Student: What is the target?

Tutor: An antibiotic biosynthesis monooxygenase family protein from Mycobacterium kansasii.

Student: The binder is an antibody Fv, numbered sequentially along each chain.

Target: MATLHIEHQISDIDTWLQAFSTFAPARKQAGVSETHVWQPDDDPHYVVIHLRFPTASAVSDFRTFLREHVWSTPEASPALVGTPTALVLNEVGHDSTT

Starting design: VH: QVQLVQSGAEVKKPGSSVKVSCKASGGIPINLTISWVRQAPGQGLEWMGWIILKYQVINYAQKFQGRVIITADESSNTAYMELNSLKSEDTAVYYCAKQDKELVDPENYRYVFFLDIWGQGTMVTVSS VL: DIVLTQTPLSLPVSLGDQASISCRSSQSVQYSDGSSYVHWYLQKPGQSPKLLIYKTSSRASGVPDRFSGSGSGTDFTLKISRVEAEDLGVYFCSQVDNSVNYTFGAGTKLELK

This is the structural model for those sequences.
């Protein structure tokens, strides 16, 4: 199991959520098993997203898809402000509970 | 290298539908994207839409919205284009073509896109 | 919607001539550095189109250096320094908009006089 961590600024949460929902079928095709979307308590123009995948390669492939076809395309990402941070996360800590 | 092989020529009556296949083989890229482009006899090229096979993300040309259905089977690296309610002016060679890209603005993830590999074309003739 | 206007539509040449084909876009599709790009395809008689030039000036694999592309903004040019028989066919320019919609010019037929 591996996680894609995404965070970035947004112009409007309702516009962002609508655009995000458009790609739900693509997330299913990618094998995403859990989707979590948060905002910082004090910043309504920022989102943090975690997507859980079966493998690290599935995470990397989906991040490439987002960069090439979603974030690069203003019509597909109408609420995006700035450049997303997108990290492929693997658990590496022995001192964390598993 | 990637190769695209299309299904054979078709003769159709007005009002019917046609479904053309395009199978990719060889060095299949991550996120294979196939465009459909048609060419009426003696005419130029007309883009119809594209599909990203792995994620089933589709973009249709506005002119064909509602008449064309683009689908794919990722497991066989095959894309399909179905054109409905055929008219005589739909007589054309239908090409599939693979999208390629080059990053030109890494700060904003901006790419140029172009069609680097083309299938052999499928002649579709619509006549009574 | 982008409209690409190619000139001329027909270009009669003798072998060995220099040839020049213009592509003008109805609007500039600019990147952050102000750059704009066009791509060129060649369709030889009885064949599928093939990529010739991408990103305005980059030759595709196997394309001879007698082909060169240039331009910026809305004005782009394809040049052939010395036309050979294998260069005959129809040349199409193409541009992709911000929604990744493809547009093609009407084509320029390079043919013998």

Where is the site?

Tutor: It spans the target's helical residues around Ala26 and from Asp61 to His69, the stretch from Trp71 to Glu75, and a loop at Thr83. Every structure and binding change here is computed, with no measurement to confirm it.

Student: If I change heavy Tyr111 to Phe in CDR-H3, does predicted binding go down?

Tutor: No, it holds steady. Either ring rests against target Glu68 and Ser72, so the hydroxyl seems dispensable. We keep the starting design.

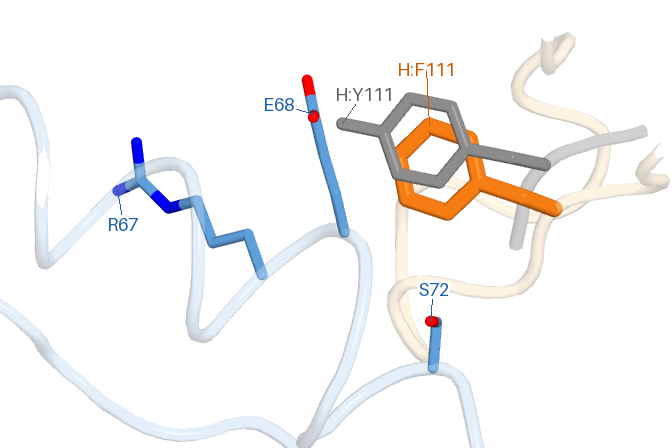
Heavy Tyr111 to Phe near Arg67, Glu68 and Ser72, with the old side chain gray, the new orange and the target blue. Each close-up shows one of several predicted models, with close polar atoms joined by dashes; the description keeps to bonds found in a majority of the models.

Student: Claim: heavy Tyr111 to Arg is a better predicted binder. Agree or disagree?

Tutor: Agree, far better. Arginine still lies against target Glu68 and adds hydrogen bonds to Arg67's backbone and, through its own backbone, to Ser72. Heavy Tyr109 also bonds to Ser72. A long, positive hydrogen-bond donor probably suits this acidic neighborhood. This becomes the current lead.

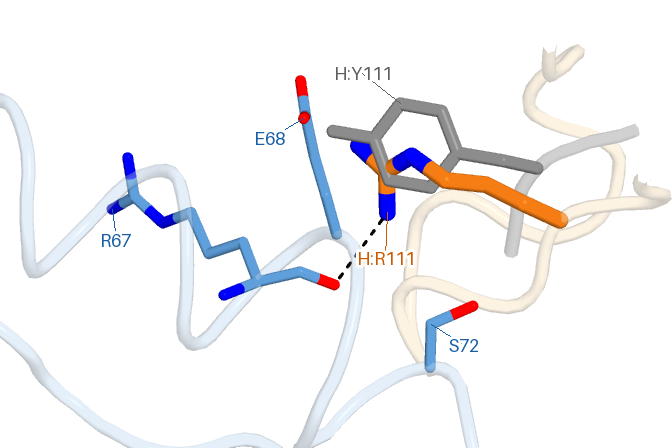
Heavy Tyr111 to Arg near target Arg67, Glu68 and Ser72.

Student: Assess whether light Val100 to Ile, in CDR-L3, damages predicted binding.

Tutor: It does, badly. Valine touches target Thr73, whereas isoleucine meets His69, and heavy Tyr109 and Arg111 lose their bonds to Ser72. The extra bulk may displace the neighboring heavy loop.

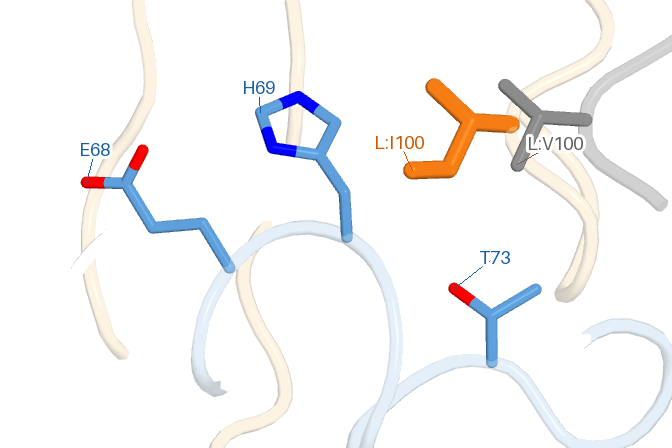
Light Val100 to Ile near target Glu68, His69 and Thr73.

Student: With heavy Arg110 to His, heavy Arg111 to Tyr and light Asn98 to Glu, is it a stronger predicted binder?

Tutor: No, much weaker. Position 110 loses its bond to target Ser72's backbone, 111 its bonds to Arg67 and Ser72, and light 98 its backbone pairing with Glu75. Reversing the earlier gain probably contributes, but the changes come together.

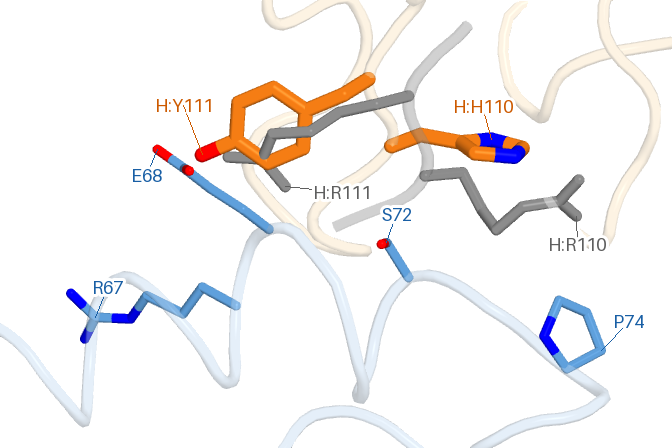
Heavy Arg110 to His and Arg111 to Tyr near target Arg67, Glu68, Ser72 and Pro74.

Student: If I introduce just heavy Arg110 to Lys, does predicted binding drop?

Tutor: Yes, sharply. Arginine bonds to target Ser72's backbone and leans on Pro74; lysine only grazes them, and neighboring bonds to Ser72 and Glu75 vanish. The charge is unchanged, so arginine's broad, flat tip likely matters.

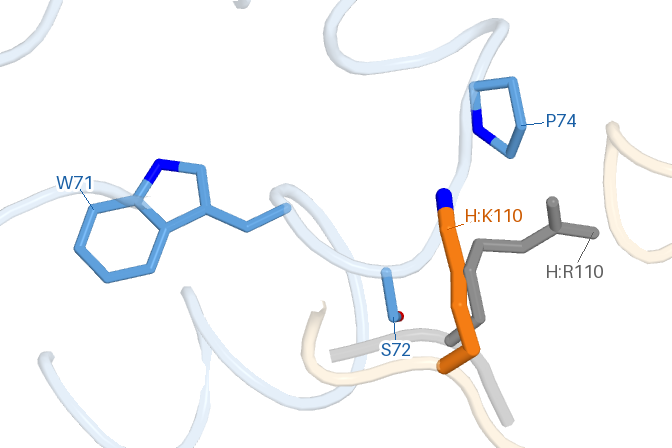
Heavy Arg110 to Lys near target Trp71, Ser72 and Pro74.

Student: Claim: heavy Glu102 to Arg, heavy Phe113 to Arg and light Ser99 to Ala together improve predicted binding. Agree?

Tutor: Agree, it binds better in the model, and all three enter the current lead. Phe113 hardly reached the target, but arginine bonds to Glu68's backbone, Ser72 and Thr73. Position 102 has no lasting contact either way, and light 99 stays against Glu75. Heavy Lys101 loses its salt bridge to Glu68. Arg113 is the likeliest contributor, though it is never tested alone.

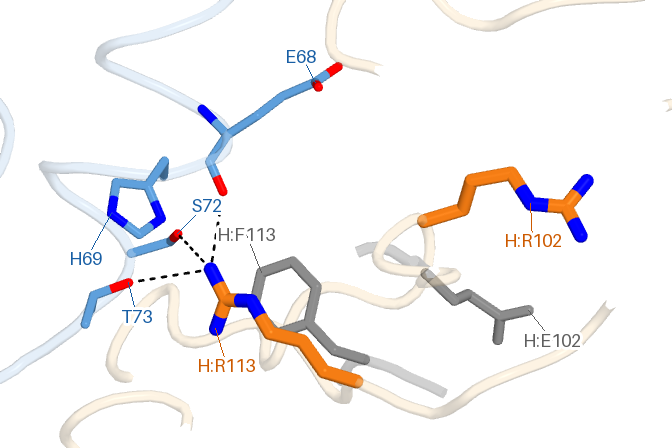
Heavy Phe113 to Arg and Glu102 to Arg, with target Glu68, His69, Ser72 and Thr73.

Student: Assess whether heavy Tyr55 to Arg, in CDR-H2, harms predicted binding.

Tutor: It does, severely. Tyrosine nestles among target Ala26, Ala30, Phe62 and Phe65, bonding to the backbone of Asp61 and Phe62. With arginine, the model finds no reliable placement for the antibody. This greasy pocket probably disfavors a charge.

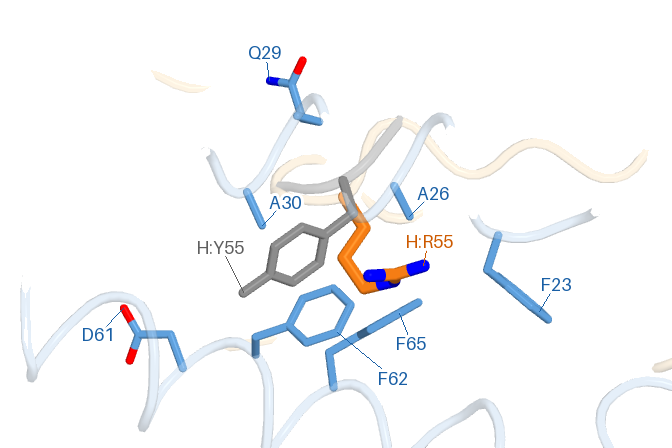
Heavy Tyr55 to Arg, overlaid on the lead's pose near target Ala26, Ala30, Phe62 and Phe65.

Student: Do heavy Ile52 to Trp, heavy Arg110 to Lys and light Val100 to Ala give a stronger predicted binder?

Tutor: No, a far weaker one, with no dependable pose. The original residues touched target Phe65 and His69, Pro74, and Thr73, respectively. Lys110 already hurt alone, so we cannot judge the other two.

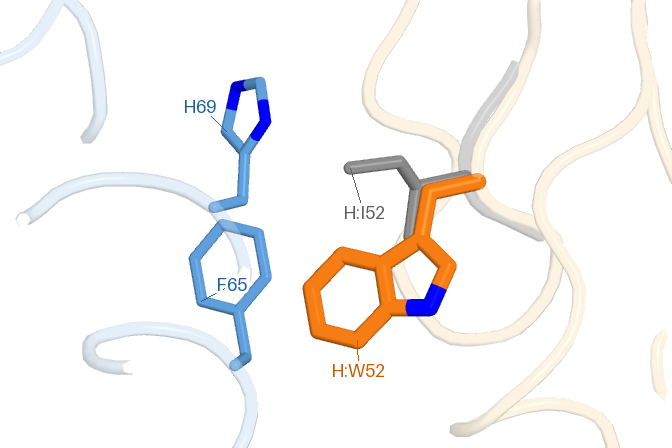
Heavy Ile52 to Trp, overlaid on the lead's pose near target Phe65 and His69.

Student: If I change heavy Tyr55 to Asp, does predicted binding fall?

Tutor: Yes, steeply, and the pose is again uncertain. Aspartate is short and charged, presumably a poor replacement for a ring against target Phe62 and Phe65.

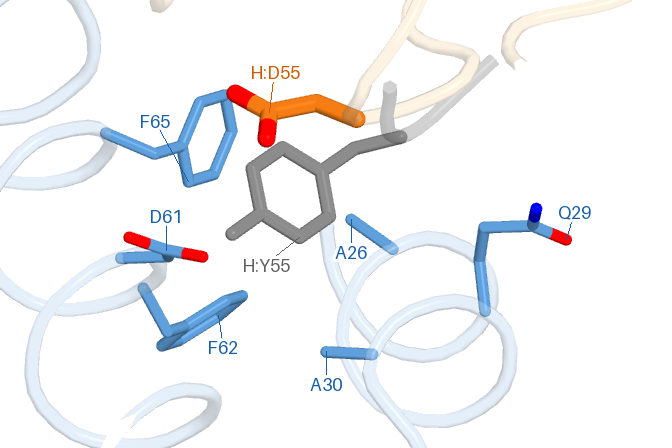
Heavy Tyr55 to Asp, overlaid on the lead's pose near target Asp61, Phe62 and Phe65.

Student: Claim: heavy Val57 to Ile, in CDR-H2, beats the current lead in the predictions. Agree?

Tutor: Disagree; it comes out worse. Both residues touch target Phe23 and Phe65, but heavy Ile52 loses Phe65, and heavy Tyr55 trades Ala30 for Gln29. The added carbon may nudge the loop out of place.

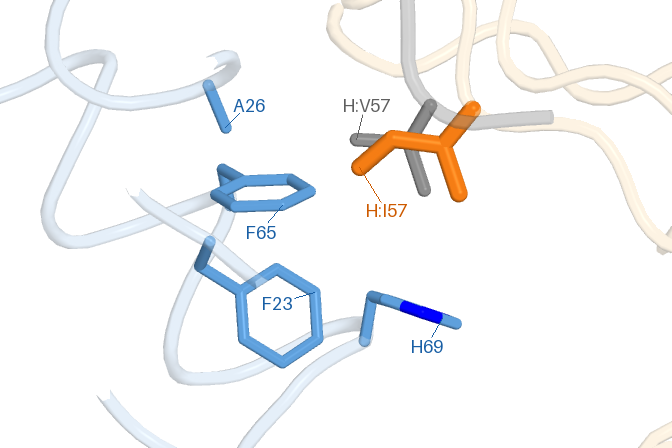
Heavy Val57 to Ile near target Phe23, Ala26, Phe65 and His69.

Student: Assess whether heavy Tyr55 to Asn damages predicted binding.

Tutor: It does, greatly, leaving no trustworthy pose. Asparagine is neutral, so charge cannot be the whole explanation. The pocket by target Phe62 and Phe65 seems to need a large nonpolar surface.

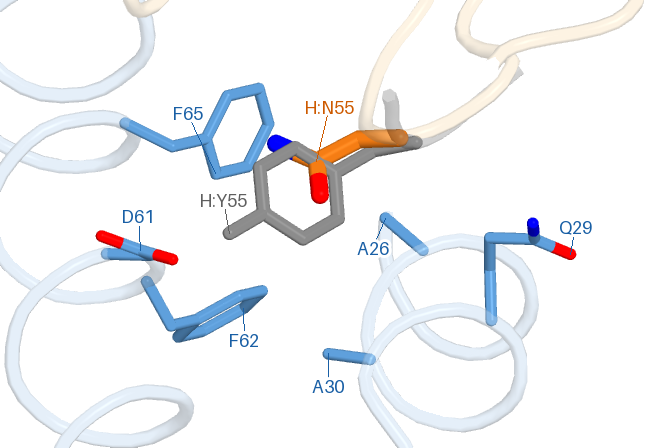
Heavy Tyr55 to Asn, overlaid on the lead's pose near target Ala30, Phe62 and Phe65.

Student: Is heavy Tyr109 to Met, Arg110 to Gln and Arg111 to Leu a stronger predicted binder?

Tutor: No, far weaker, and its placement is unresolved. Tyr109 only brushed the target, while the arginines lay against Pro74, Glu68 and Ser72. Losing them is a plausible cause, though no change is isolated.

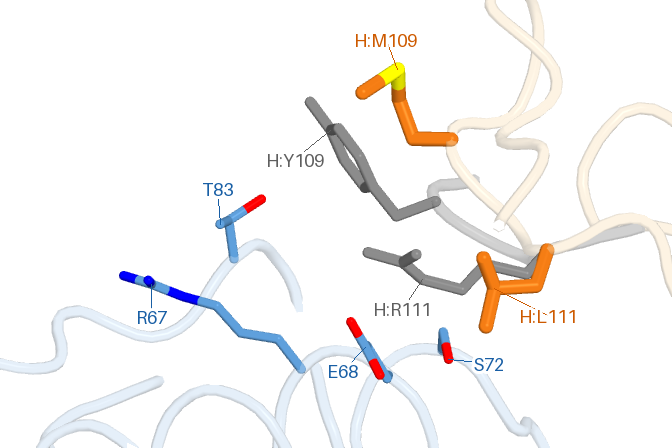
Heavy Arg111 to Leu and Tyr109 to Met near target Arg67, Glu68, Ser72 and Thr83.

Student: If I combine heavy Tyr109 to Trp, heavy Arg111 to Leu and light Asn98 to Gly, does predicted binding go down?

Tutor: Yes, a long way. Tryptophan reaches target Arg67, and leucine keeps contact with Glu68 and Ser72 but has no charge. Glycine loses the backbone pairing with Glu75, and heavy Tyr55 its bond to Asp61. Other bonds form, so contacts alone don't settle the cause.

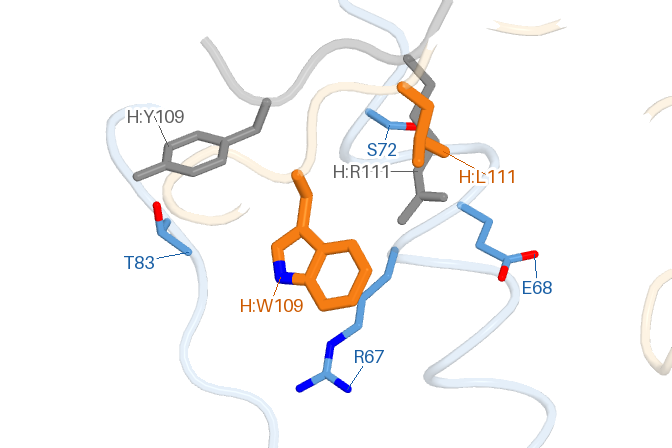
Heavy Tyr109 to Trp and Arg111 to Leu near target Arg67, Glu68, Ser72 and Thr83.

Student: Claim: heavy Tyr55 to Trp is a better predicted binder. Agree?

Tutor: Disagree; it's about equal, so tyrosine stays. Tryptophan gives up the bonds to the target backbone but fills the same pocket and also lies against Gln29 and Asp61. A large aromatic ring seems to be the main requirement.

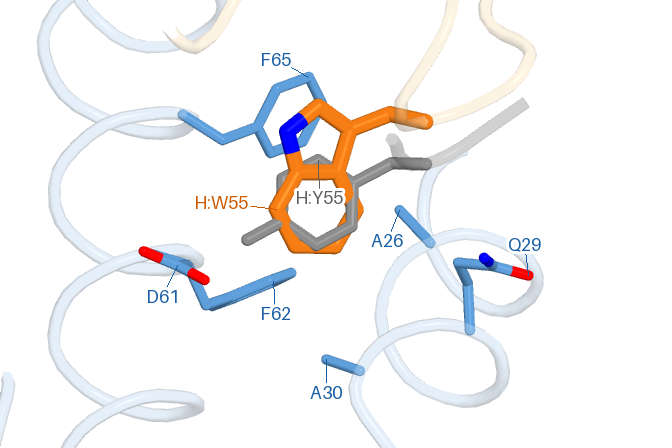
Heavy Tyr55 to Trp near target Ala26, Gln29, Ala30, Asp61, Phe62 and Phe65.

Student: Assess whether heavy Asn31 to Leu, in CDR-H1, hurts predicted binding.

Tutor: It doesn't; binding improves, making this the current lead. Asparagine touched target Phe65 and bonded to Glu68. Leucine lies along Thr64, Phe65 and Glu68, while heavy Lys101 regains its Glu68 salt bridge. Covering the helix's nonpolar surface probably outweighs the lost hydrogen bond.

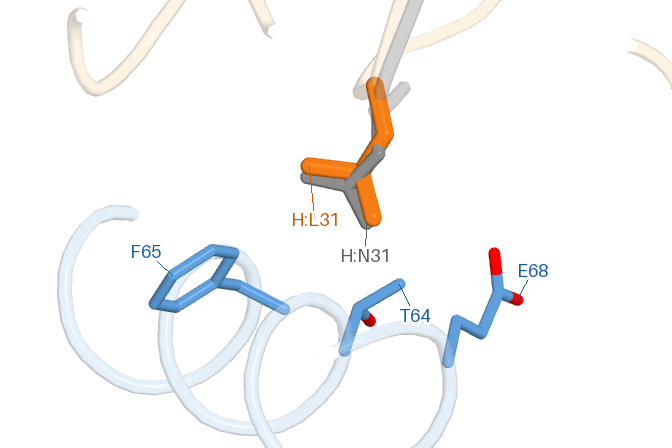
Heavy Asn31 to Leu near target Thr64, Phe65 and Glu68.

Student: Do heavy Tyr55 to Phe, Val57 to Asp and Arg113 to Ser make a stronger predicted binder?

Tutor: No, a much weaker one, without a credible pose. This step removes Tyr55's bonding hydroxyl, puts a charge where valine met target Phe65, and shortens the side chain that reached Glu68 and Ser72. Any of these could contribute.

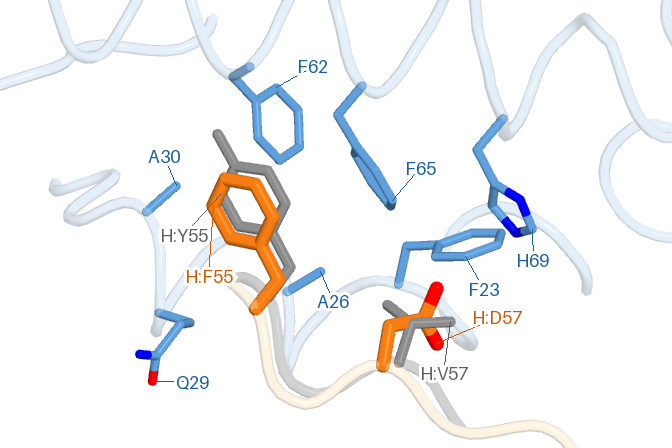
Heavy Tyr55 to Phe and Val57 to Asp, overlaid on the lead's pose near target Phe23, Phe62 and Phe65.

Student: Which design is best overall?

Tutor: The one with heavy Leu31, Arg102, Arg111 and Arg113 and light Ala99. It is predicted to bind far better than the start, with a confidently modelled interface.

Final design: VH: QVQLVQSGAEVKKPGSSVKVSCKASGGIPILLTISWVRQAPGQGLEWMGWIILKYQVINYAQKFQGRVIITADESSNTAYMELNSLKSEDTAVYYCAKQDKRLVDPENYRRVRFLDIWGQGTMVTVSS VL: DIVLTQTPLSLPVSLGDQASISCRSSQSVQYSDGSSYVHWYLQKPGQSPKLLIYKTSSRASGVPDRFSGSGSGTDFTLKISRVEAEDLGVYFCSQVDNAVNYTFGAGTKLELK

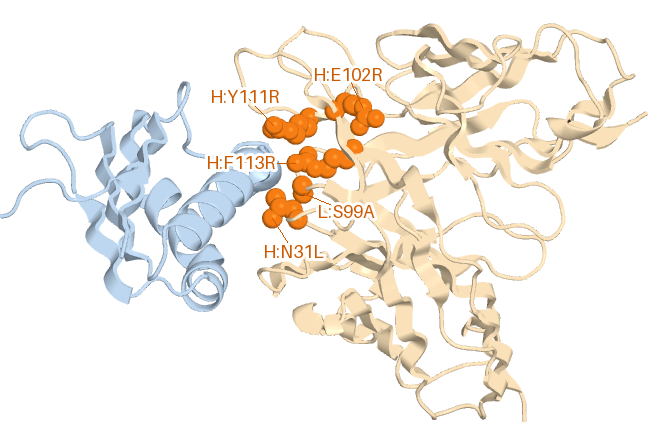
The final complex, with the target pale blue, the binder pale orange and changed side chains as orange spheres.

Student: So what does this target want?

Tutor: The predictions favor nonpolar side chains around target Phe65: tyrosine or tryptophan at heavy 55, leucine at heavy 31 and valine at heavy 57, alongside the original heavy Ile52. Along target Arg67 to Pro74, they favor arginine at heavy 110 and 111, and probably 113, where it can reach backbone oxygens.

They disfavor charged or small polar residues at heavy 55, lysine at heavy 110, and enlarging valine to isoleucine at heavy 57 or light 100.